The target is a putative transcriptional regulatory protein from Desulfurococcus.

Target sequence: MKYGLLTEKQYLVLKYRAQGLTQEEIARILGISRSTIAVIEKSALRKIRMAEETIRLYRLLHAAGYIDIPAGTHMAEIPGMLIKKADELGIKLKGDFNLIYGQLRLLIGARVTRLPRYVRAVIHSDGSYEFYLLT

Starting minibinder: PEKMLELLREMREYLKKLRDPEARARLERFIALVEEKRAELMEGGTEEDFEVEERAFRENFERFKREVQ

Structure prediction before any mutation:
Amino acid sequence: MKYGLLTEKQYLVLKYRAQGLTQEEIARILGISRSTIAVIEKSALRKIRMAEETIRLYRLLHAAGYIDIPAGTHMAEIPGMLIKKADELGIKLKGDFNLIYGQLRLLIGARVTRLPRYVRAVIHSDGSYEFYLLT
Amino acid sequence: PEKMLELLREMREYLKKLRDPEARARLERFIALVEEKRAELMEGGTEEDFEVEERAFRENFERFKREVQ
Repeated sequence: MKYGLLTEKQYLVLKYRAQGLTQEEIARILGISRSTIAVIEKSALRKIRMAEETIRLYRLLHAAGYIDIPAGTHMAEIPGMLIKKADELGIKLKGDFNLIYGQLRLLIGARVTRLPRYVRAVIHSDGSYEFYLLT
Repeated sequence: PEKMLELLREMREYLKKLRDPEARARLERFIALVEEKRAELMEGGTEEDFEVEERAFRENFERFKREVQ
């Protein structure tokens, strides 16, 4: 598929938007109405969001391991939990306590002491890890 | 809160003994993290928050010491 899930026109609209063009400018280039460009762009972005979710689900299915962290867990406890899980899996994380804690503070909030909601931490065989706020 | 001050004192003393620049940088960053969190807890933390957080930080310090030996 030359443009993946996108039509050629959807790809062109997104390409011009990435270059900083307005919908009106794109309409002039492609010889179609601005309202038609808006519809094309909306449809293309919806496809992008669906593809992103599909990839997220695929990565979760193929994780090397994970831990489930309940709401109310102290933020300072979480890096140790992740490191311990990685040790059990025989994986060297691409981060120490400081980096993991910093990433959590960016995701959840700098002044948060207790995790406000359930989080899944996923570990991959290459030592990368992610935090997911699952609903 | 006194336990976190004692932990910080222990970490600063250990830092004086470290020679490896990377290990020193890691410990310096961790000390700063603990200092910042202690200050946040002083503003509104419970006694339980101090106990749990100090325990977690101390566990990391003990792990750090094992890794650099």

All structures and binding effects described here are computed predictions, not measurements.

## Mutant 1: E48Q and A56S

The binder's Glu48 forms a salt bridge with target Arg114, and its Ala56 rests against target Ala76 and Glu77. Do E48Q and A56S leave binding better or worse than in the starting design, our running best?

Result: Far worse, the prediction says. The mutant cannot be placed reliably on the target. Losing a charge pair or putting a hydroxyl in a snug spot could be responsible.

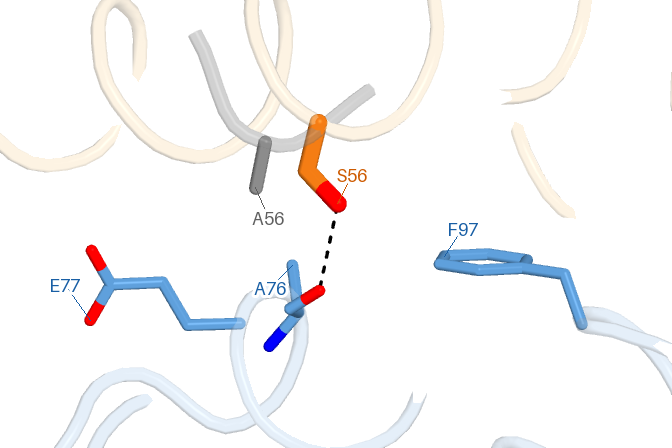
A56S beside target Ala76, Glu77 and Phe97, with the old side chain gray, the new one orange and target residues blue. Throughout, dashed lines are the polar contacts of just the one model drawn; only those that persist from model to model count as bonds in the text.

## Mutant 2: E53Y

Glu53, in the binder's third helix, lies against target His74. What is the effect of E53Y on binding?

Result: Positive, as computed, and this becomes the running best. Tyr53 keeps the His74 contact, reaches target Ala76 and Tyr101, and hydrogen-bonds to the latter. Its ring probably covers surface that glutamate leaves open. Nearby contacts shift too, with binder Lys37 gaining a hydrogen bond to target Tyr101.

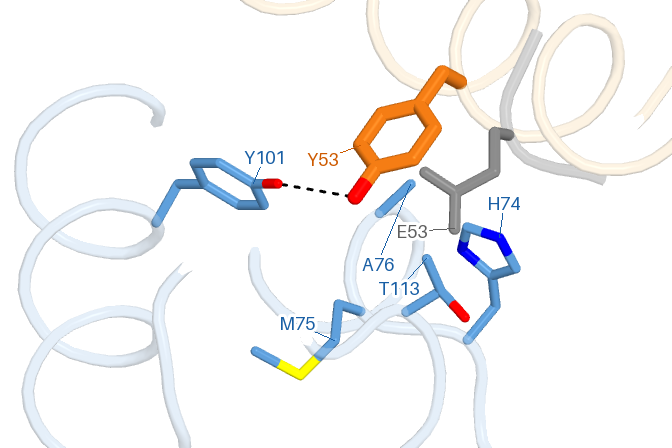
E53Y among target His74, Ala76 and Tyr101.

## Mutant 3: R26I

In the running best, Arg26 of the second helix only grazes target Asp96. Were the binder to carry R26I, how would it fare?

Result: Likely worse than the running best. Ile26 also brushes Asp96, so contact alone does not explain the drop. Arginine's positive charge may attract the aspartate even without a close pairing.

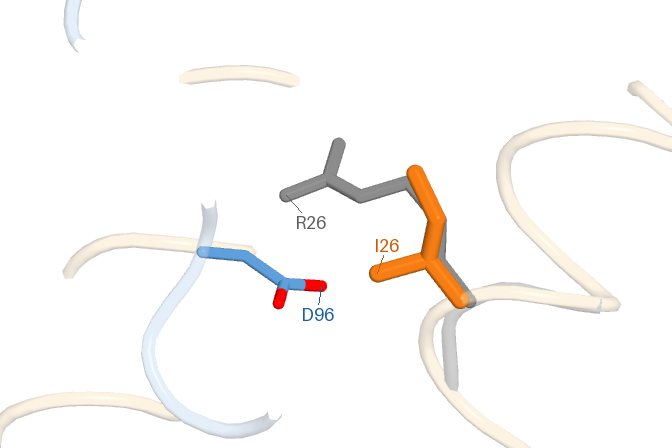
R26I near target Asp96.

## Mutant 4: P1M and R26E

The binder's N-terminal Pro1 has no lasting contact with the target, while its Arg26 skims target Asp96. Do P1M and R26E weaken or strengthen binding?

Result: They weaken predicted binding. Met1 stays unengaged, and Glu26 puts a negative charge against Asp96, making repulsion a plausible cause. Binder Arg29 picks up a salt bridge to Asp96, but the bridges to target Arg111 and Asp87 disappear.

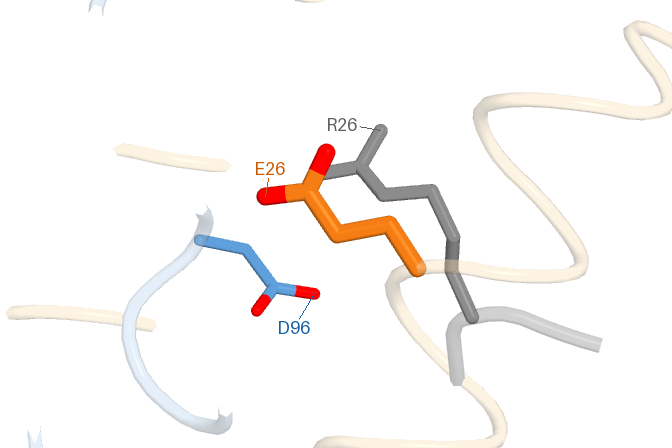
R26E near target Asp96.

## Mutant 5: F30H and K37V

On the binder's second helix, Phe30 leans on target Phe97, and Lys37 lies along target Tyr101 and hydrogen-bonds to it. Does the variant with F30H and K37V still hold on as well as before?

Result: Yes, and the prediction is even better, so both join E53Y in the running best. His30 trades the Phe97 contact for a hydrogen bond to target Asn98, Val37 hardly reaches Tyr101, and binder Asp49 regains contact with target Thr113. The new hydrogen bond may help, as may removing a lysine near the target's arginines, but the contributions cannot be separated.

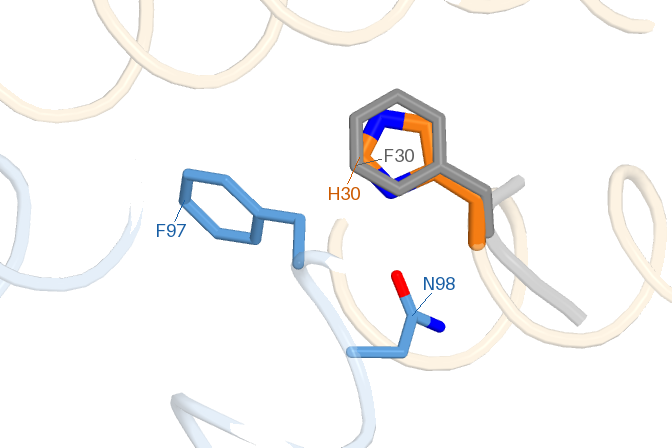
F30H beside target Phe97 and Asn98.

## Mutant 6: L33P and E48R

Leu33, in the binder's second helix, nestles against target Phe97, Asn98 and Tyr101, while binder Glu48 pairs with target Arg114. Do L33P and E48R leave binding better or worse?

Result: Far worse in the model, which finds no dependable bound arrangement. Proline lacks the backbone NH that a helix needs, and Arg48 would face a like charge, so either could do the damage.

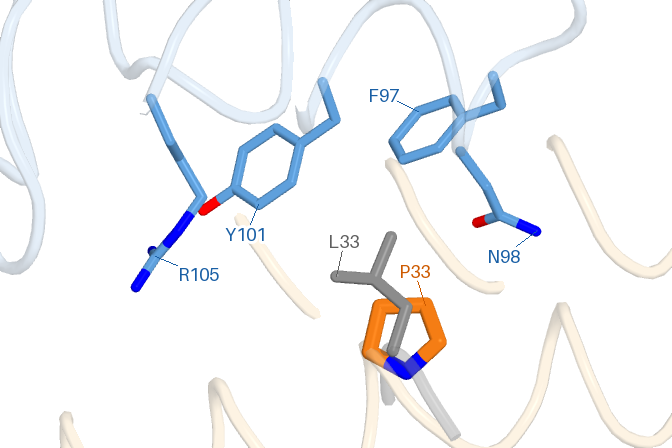
L33P facing target Phe97, Asn98 and Tyr101.

## Mutant 7: R26E and Y53H

Binder Arg26 sits at the edge of target Asp96, and binder Tyr53 spans target His74, Ala76 and Tyr101. What is the effect of R26E with Y53H?

Result: Strongly negative, by prediction. Glu26 again brings like charges together. His53 keeps the Ala76 contact and the hydrogen bond to Tyr101, but no longer lies snugly against His74 or Tyr101. Repulsion and the smaller ring may both contribute.

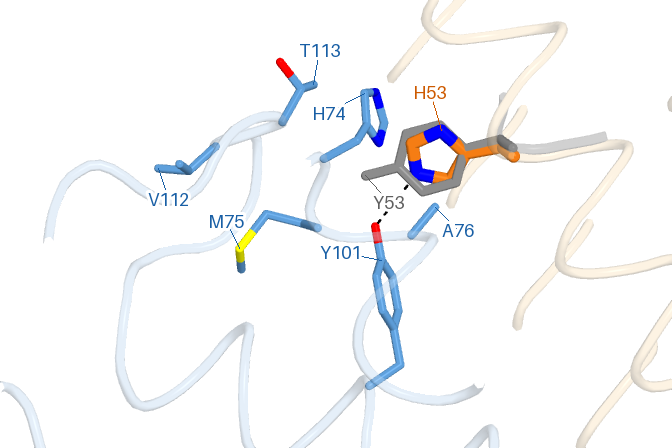
Y53H among target His74, Ala76 and Tyr101.

## Mutant 8: D49L and A56V

On the binder's third helix, Asp49 hydrogen-bonds to target His74 and touches Thr113, while Ala56 fits against target Ala76 and Phe97. How would a binder carrying D49L and A56V fare?

Result: Likely far worse than the running best, with no trustworthy complex to inspect. Leucine cannot supply aspartate's hydrogen bond, and the branched valine may crowd a space suited to alanine.

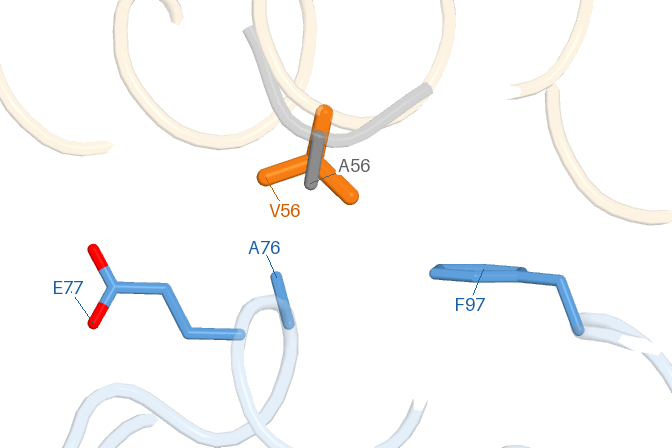
A56V beside target Ala76, Glu77 and Phe97.

## Mutant 9: Y53Q

Binder Tyr53 covers target His74, Ala76 and Tyr101 and hydrogen-bonds to that tyrosine. Does Y53Q alone weaken or strengthen binding?

Result: It greatly weakens computed binding. Gln53 still meets His74 and Ala76 and keeps the hydrogen bond, but loses the close fit against Tyr101. Binder Leu33 also slips off target Phe97, and binder His30 loses its hydrogen bond to target Asn98. Tyrosine's value therefore seems to depend on its large ring, beyond any hydrogen bond.

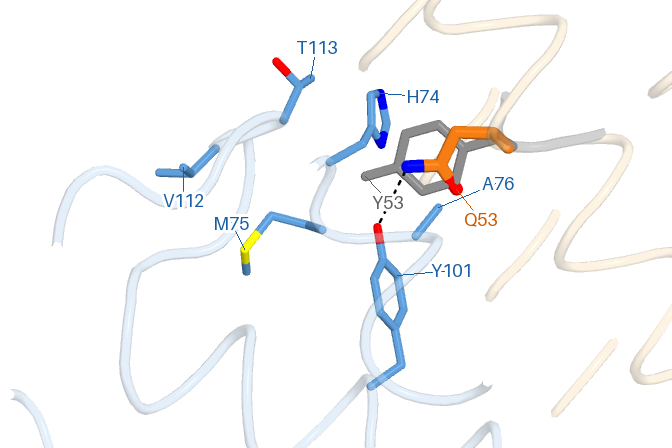
Y53Q among target His74, Ala76 and Tyr101.

## Mutant 10: L41Q and R63W

The binder's Leu41, on the second helix, just brushes target Thr113. Its Arg63, on the third, lies across target Ile83 and forms a salt bridge with Asp87. Does the variant with L41Q and R63W hold on as well as before?

Result: No, it is expected to hold on far less well. Gln41 remains marginal, Trp63 finds no stable partner, and contacts rearrange elsewhere. Losing the arginine's interactions is the likelier cause, although it is not isolated here.

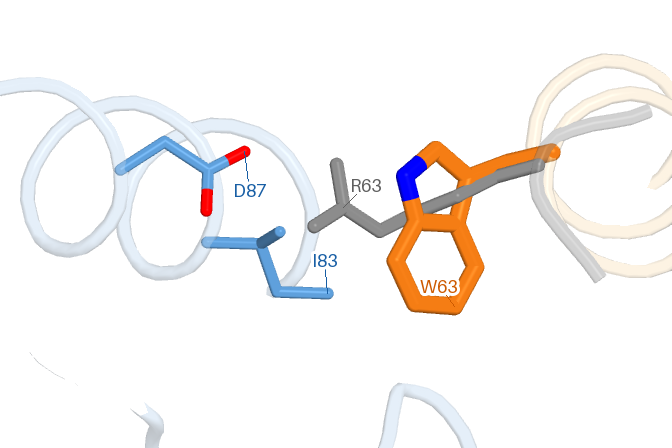
R63W near target Ile83 and Asp87.

## Mutant 11: F57I and R63E

On the binder's third helix, Phe57 meets target Phe97, and Arg63 engages target Ile83 and Asp87. Do F57I and R63E leave binding better or worse?

Result: Far worse, as modelled. Ile57 still reaches Phe97, but Glu63 disengages, and a new salt bridge from binder Arg26 to target Asp96 does not compensate. An acid probably suits Asp87 poorly, and losing the ring at 57 may add to the cost.

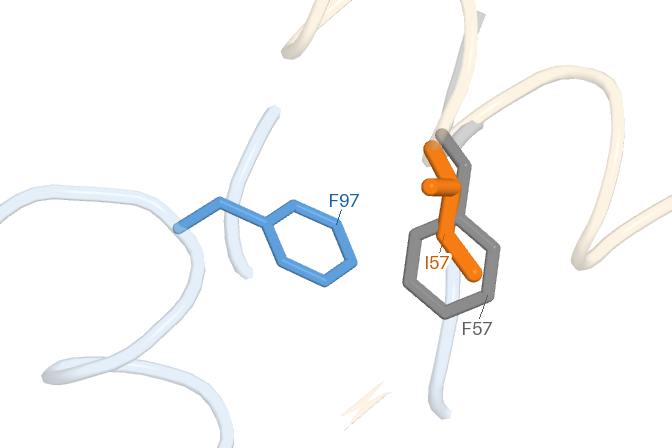
F57I beside target Phe97.

## Mutant 12: L33W and E43L

On the binder's second helix, Leu33 sits against target Phe97, Asn98 and Tyr101, and Glu43 pairs with target Arg111. What is the effect of L33W with E43L?

Result: Strongly negative in the prediction. Trp33 keeps the same neighbours, Leu43 loses hold of the target, and binder Arg29 gives up a backbone hydrogen bond with Asn98. The missing salt bridge, the added bulk or both may be to blame.

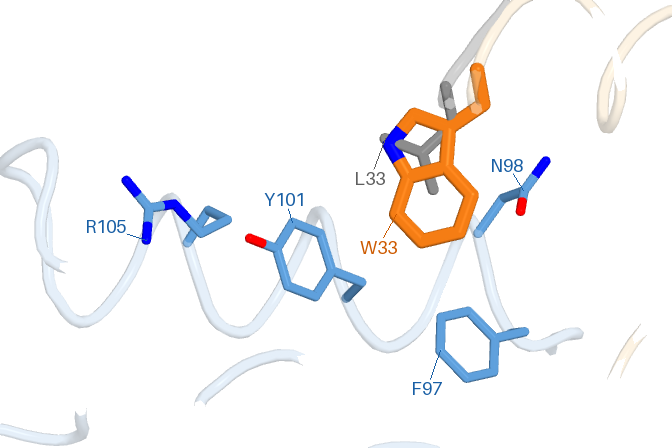
L33W facing target Phe97, Asn98 and Tyr101.

## Mutant 13: E40I

Glu40, on the binder's second helix, forms a salt bridge with target Arg105 and rests against Arg111. Were the binder to carry E40I, how would it fare?

Result: Likely on par with the running best, so the mutation is not kept. Ile40 retains the Arg111 contact without the salt bridge. That bridge may be dispensable because binder Glu36 also pairs with Arg105.

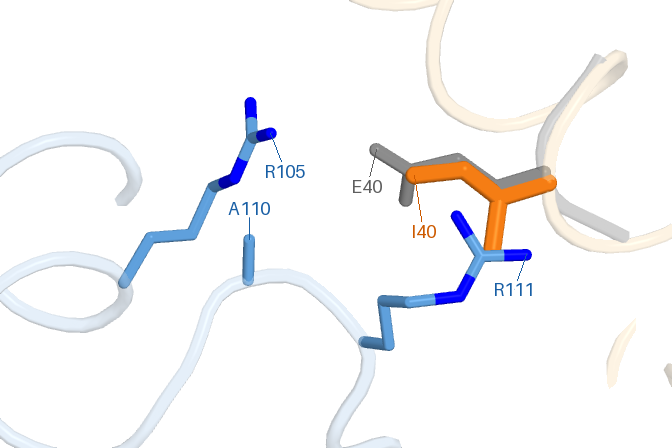
E40I near target Arg105, Ala110 and Arg111.

## Mutant 14: H30S and E48W

Binder His30 hydrogen-bonds to target Asn98, and binder Glu48 pairs with target Arg114. Do H30S and E48W weaken or strengthen binding?

Result: They weaken modelled binding. Ser30 preserves the hydrogen bond, while Trp48 only skims target His74 and Arg114. Binder Asp49 takes over the bridge to Arg114, so a lost charge pair is an incomplete explanation. Serine may also fill its site less well than histidine.

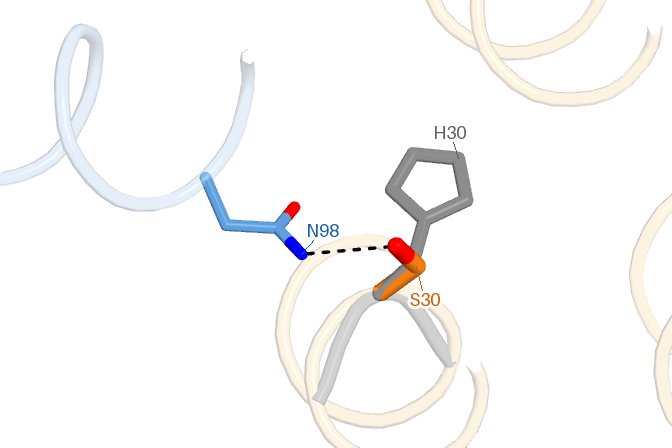
H30S beside target Asn98.

## Mutant 15: E36D and N60L

The binder's Glu36, on the second helix, pairs with target Arg105, and its Asn60, on the third, touches target Phe97. Does the variant with E36D and N60L hold on as well as before?

Result: Yes, about as well by prediction, and the running best is unchanged. The shorter Asp36 no longer holds Arg105, while Leu60 maintains the Phe97 contact. Both mutations may be harmless, or their effects may cancel.

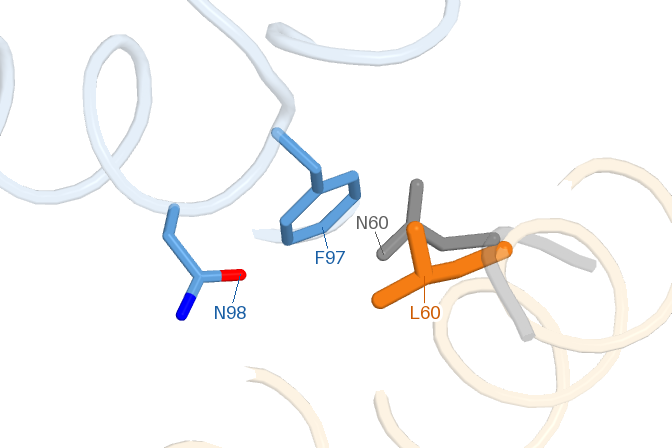
N60L beside target Phe97 and Asn98.

## Mutant 16: P1M and M11L

Neither the binder's terminal Pro1 nor its first-helix Met11 makes persistent contact with the target. Do P1M and M11L leave binding better or worse?

Result: Better, as computed, and both enter the running best. Neither new residue engages the target. Binder His30 settles against target Asn98, while binder Arg29 loses its backbone hydrogen bond there. These contacts do not readily explain the gain.

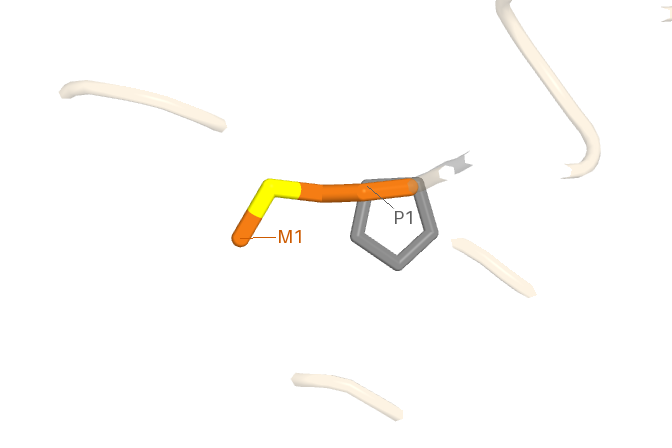
P1M, with no target residue close enough to be drawn.

## What the target wants

The best design overall carries P1M, M11L, F30H, K37V and E53Y. It is predicted to bind far better than the start, with a confidently modelled interface.

Final sequence: MEKMLELLRELREYLKKLRDPEARARLERHIALVEEVRAELMEGGTEEDFEVYERAFRENFERFKREVQ

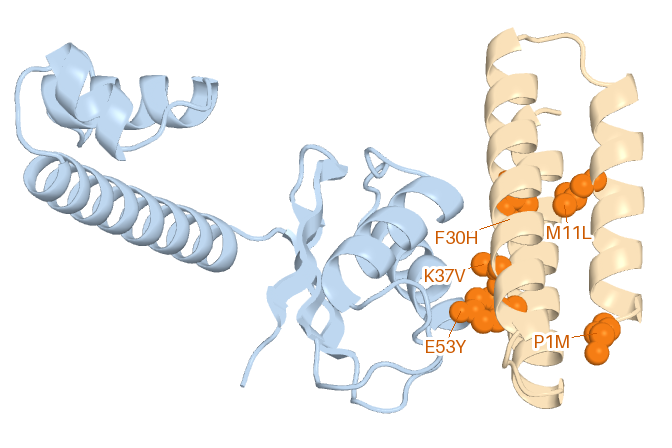
The final complex, with the target pale blue, the binder pale orange and side chains that differ from the start as orange spheres.

The predictions favor a binder whose second and third helices cover target His74, Ala76, Phe97, Asn98 and Tyr101. The clearest preference is for tyrosine at binder position 53, where a large ring and a hydrogen bond outperform glutamate and glutamine. Paired mutations suggest, less firmly, keeping a medium hydrophobic Leu33, a small Ala56, an aromatic Phe57, and His30 and Asp49 as hydrogen-bond partners.

Around this core, the predictions favor complementary charges: binder Arg26 and Arg63 opposite target Asp96 and Asp87, and binder Glu43 and Glu48 opposite target Arg111 and Arg114. Either salt bridge to target Arg105 appears expendable while the other remains. The predictions argue against acids at 26 or 63, isoleucine at 26, proline or tryptophan at 33, larger residues at 56, and giving up the acids at 43, 48 or 49, though most of these changes appear only alongside another mutation.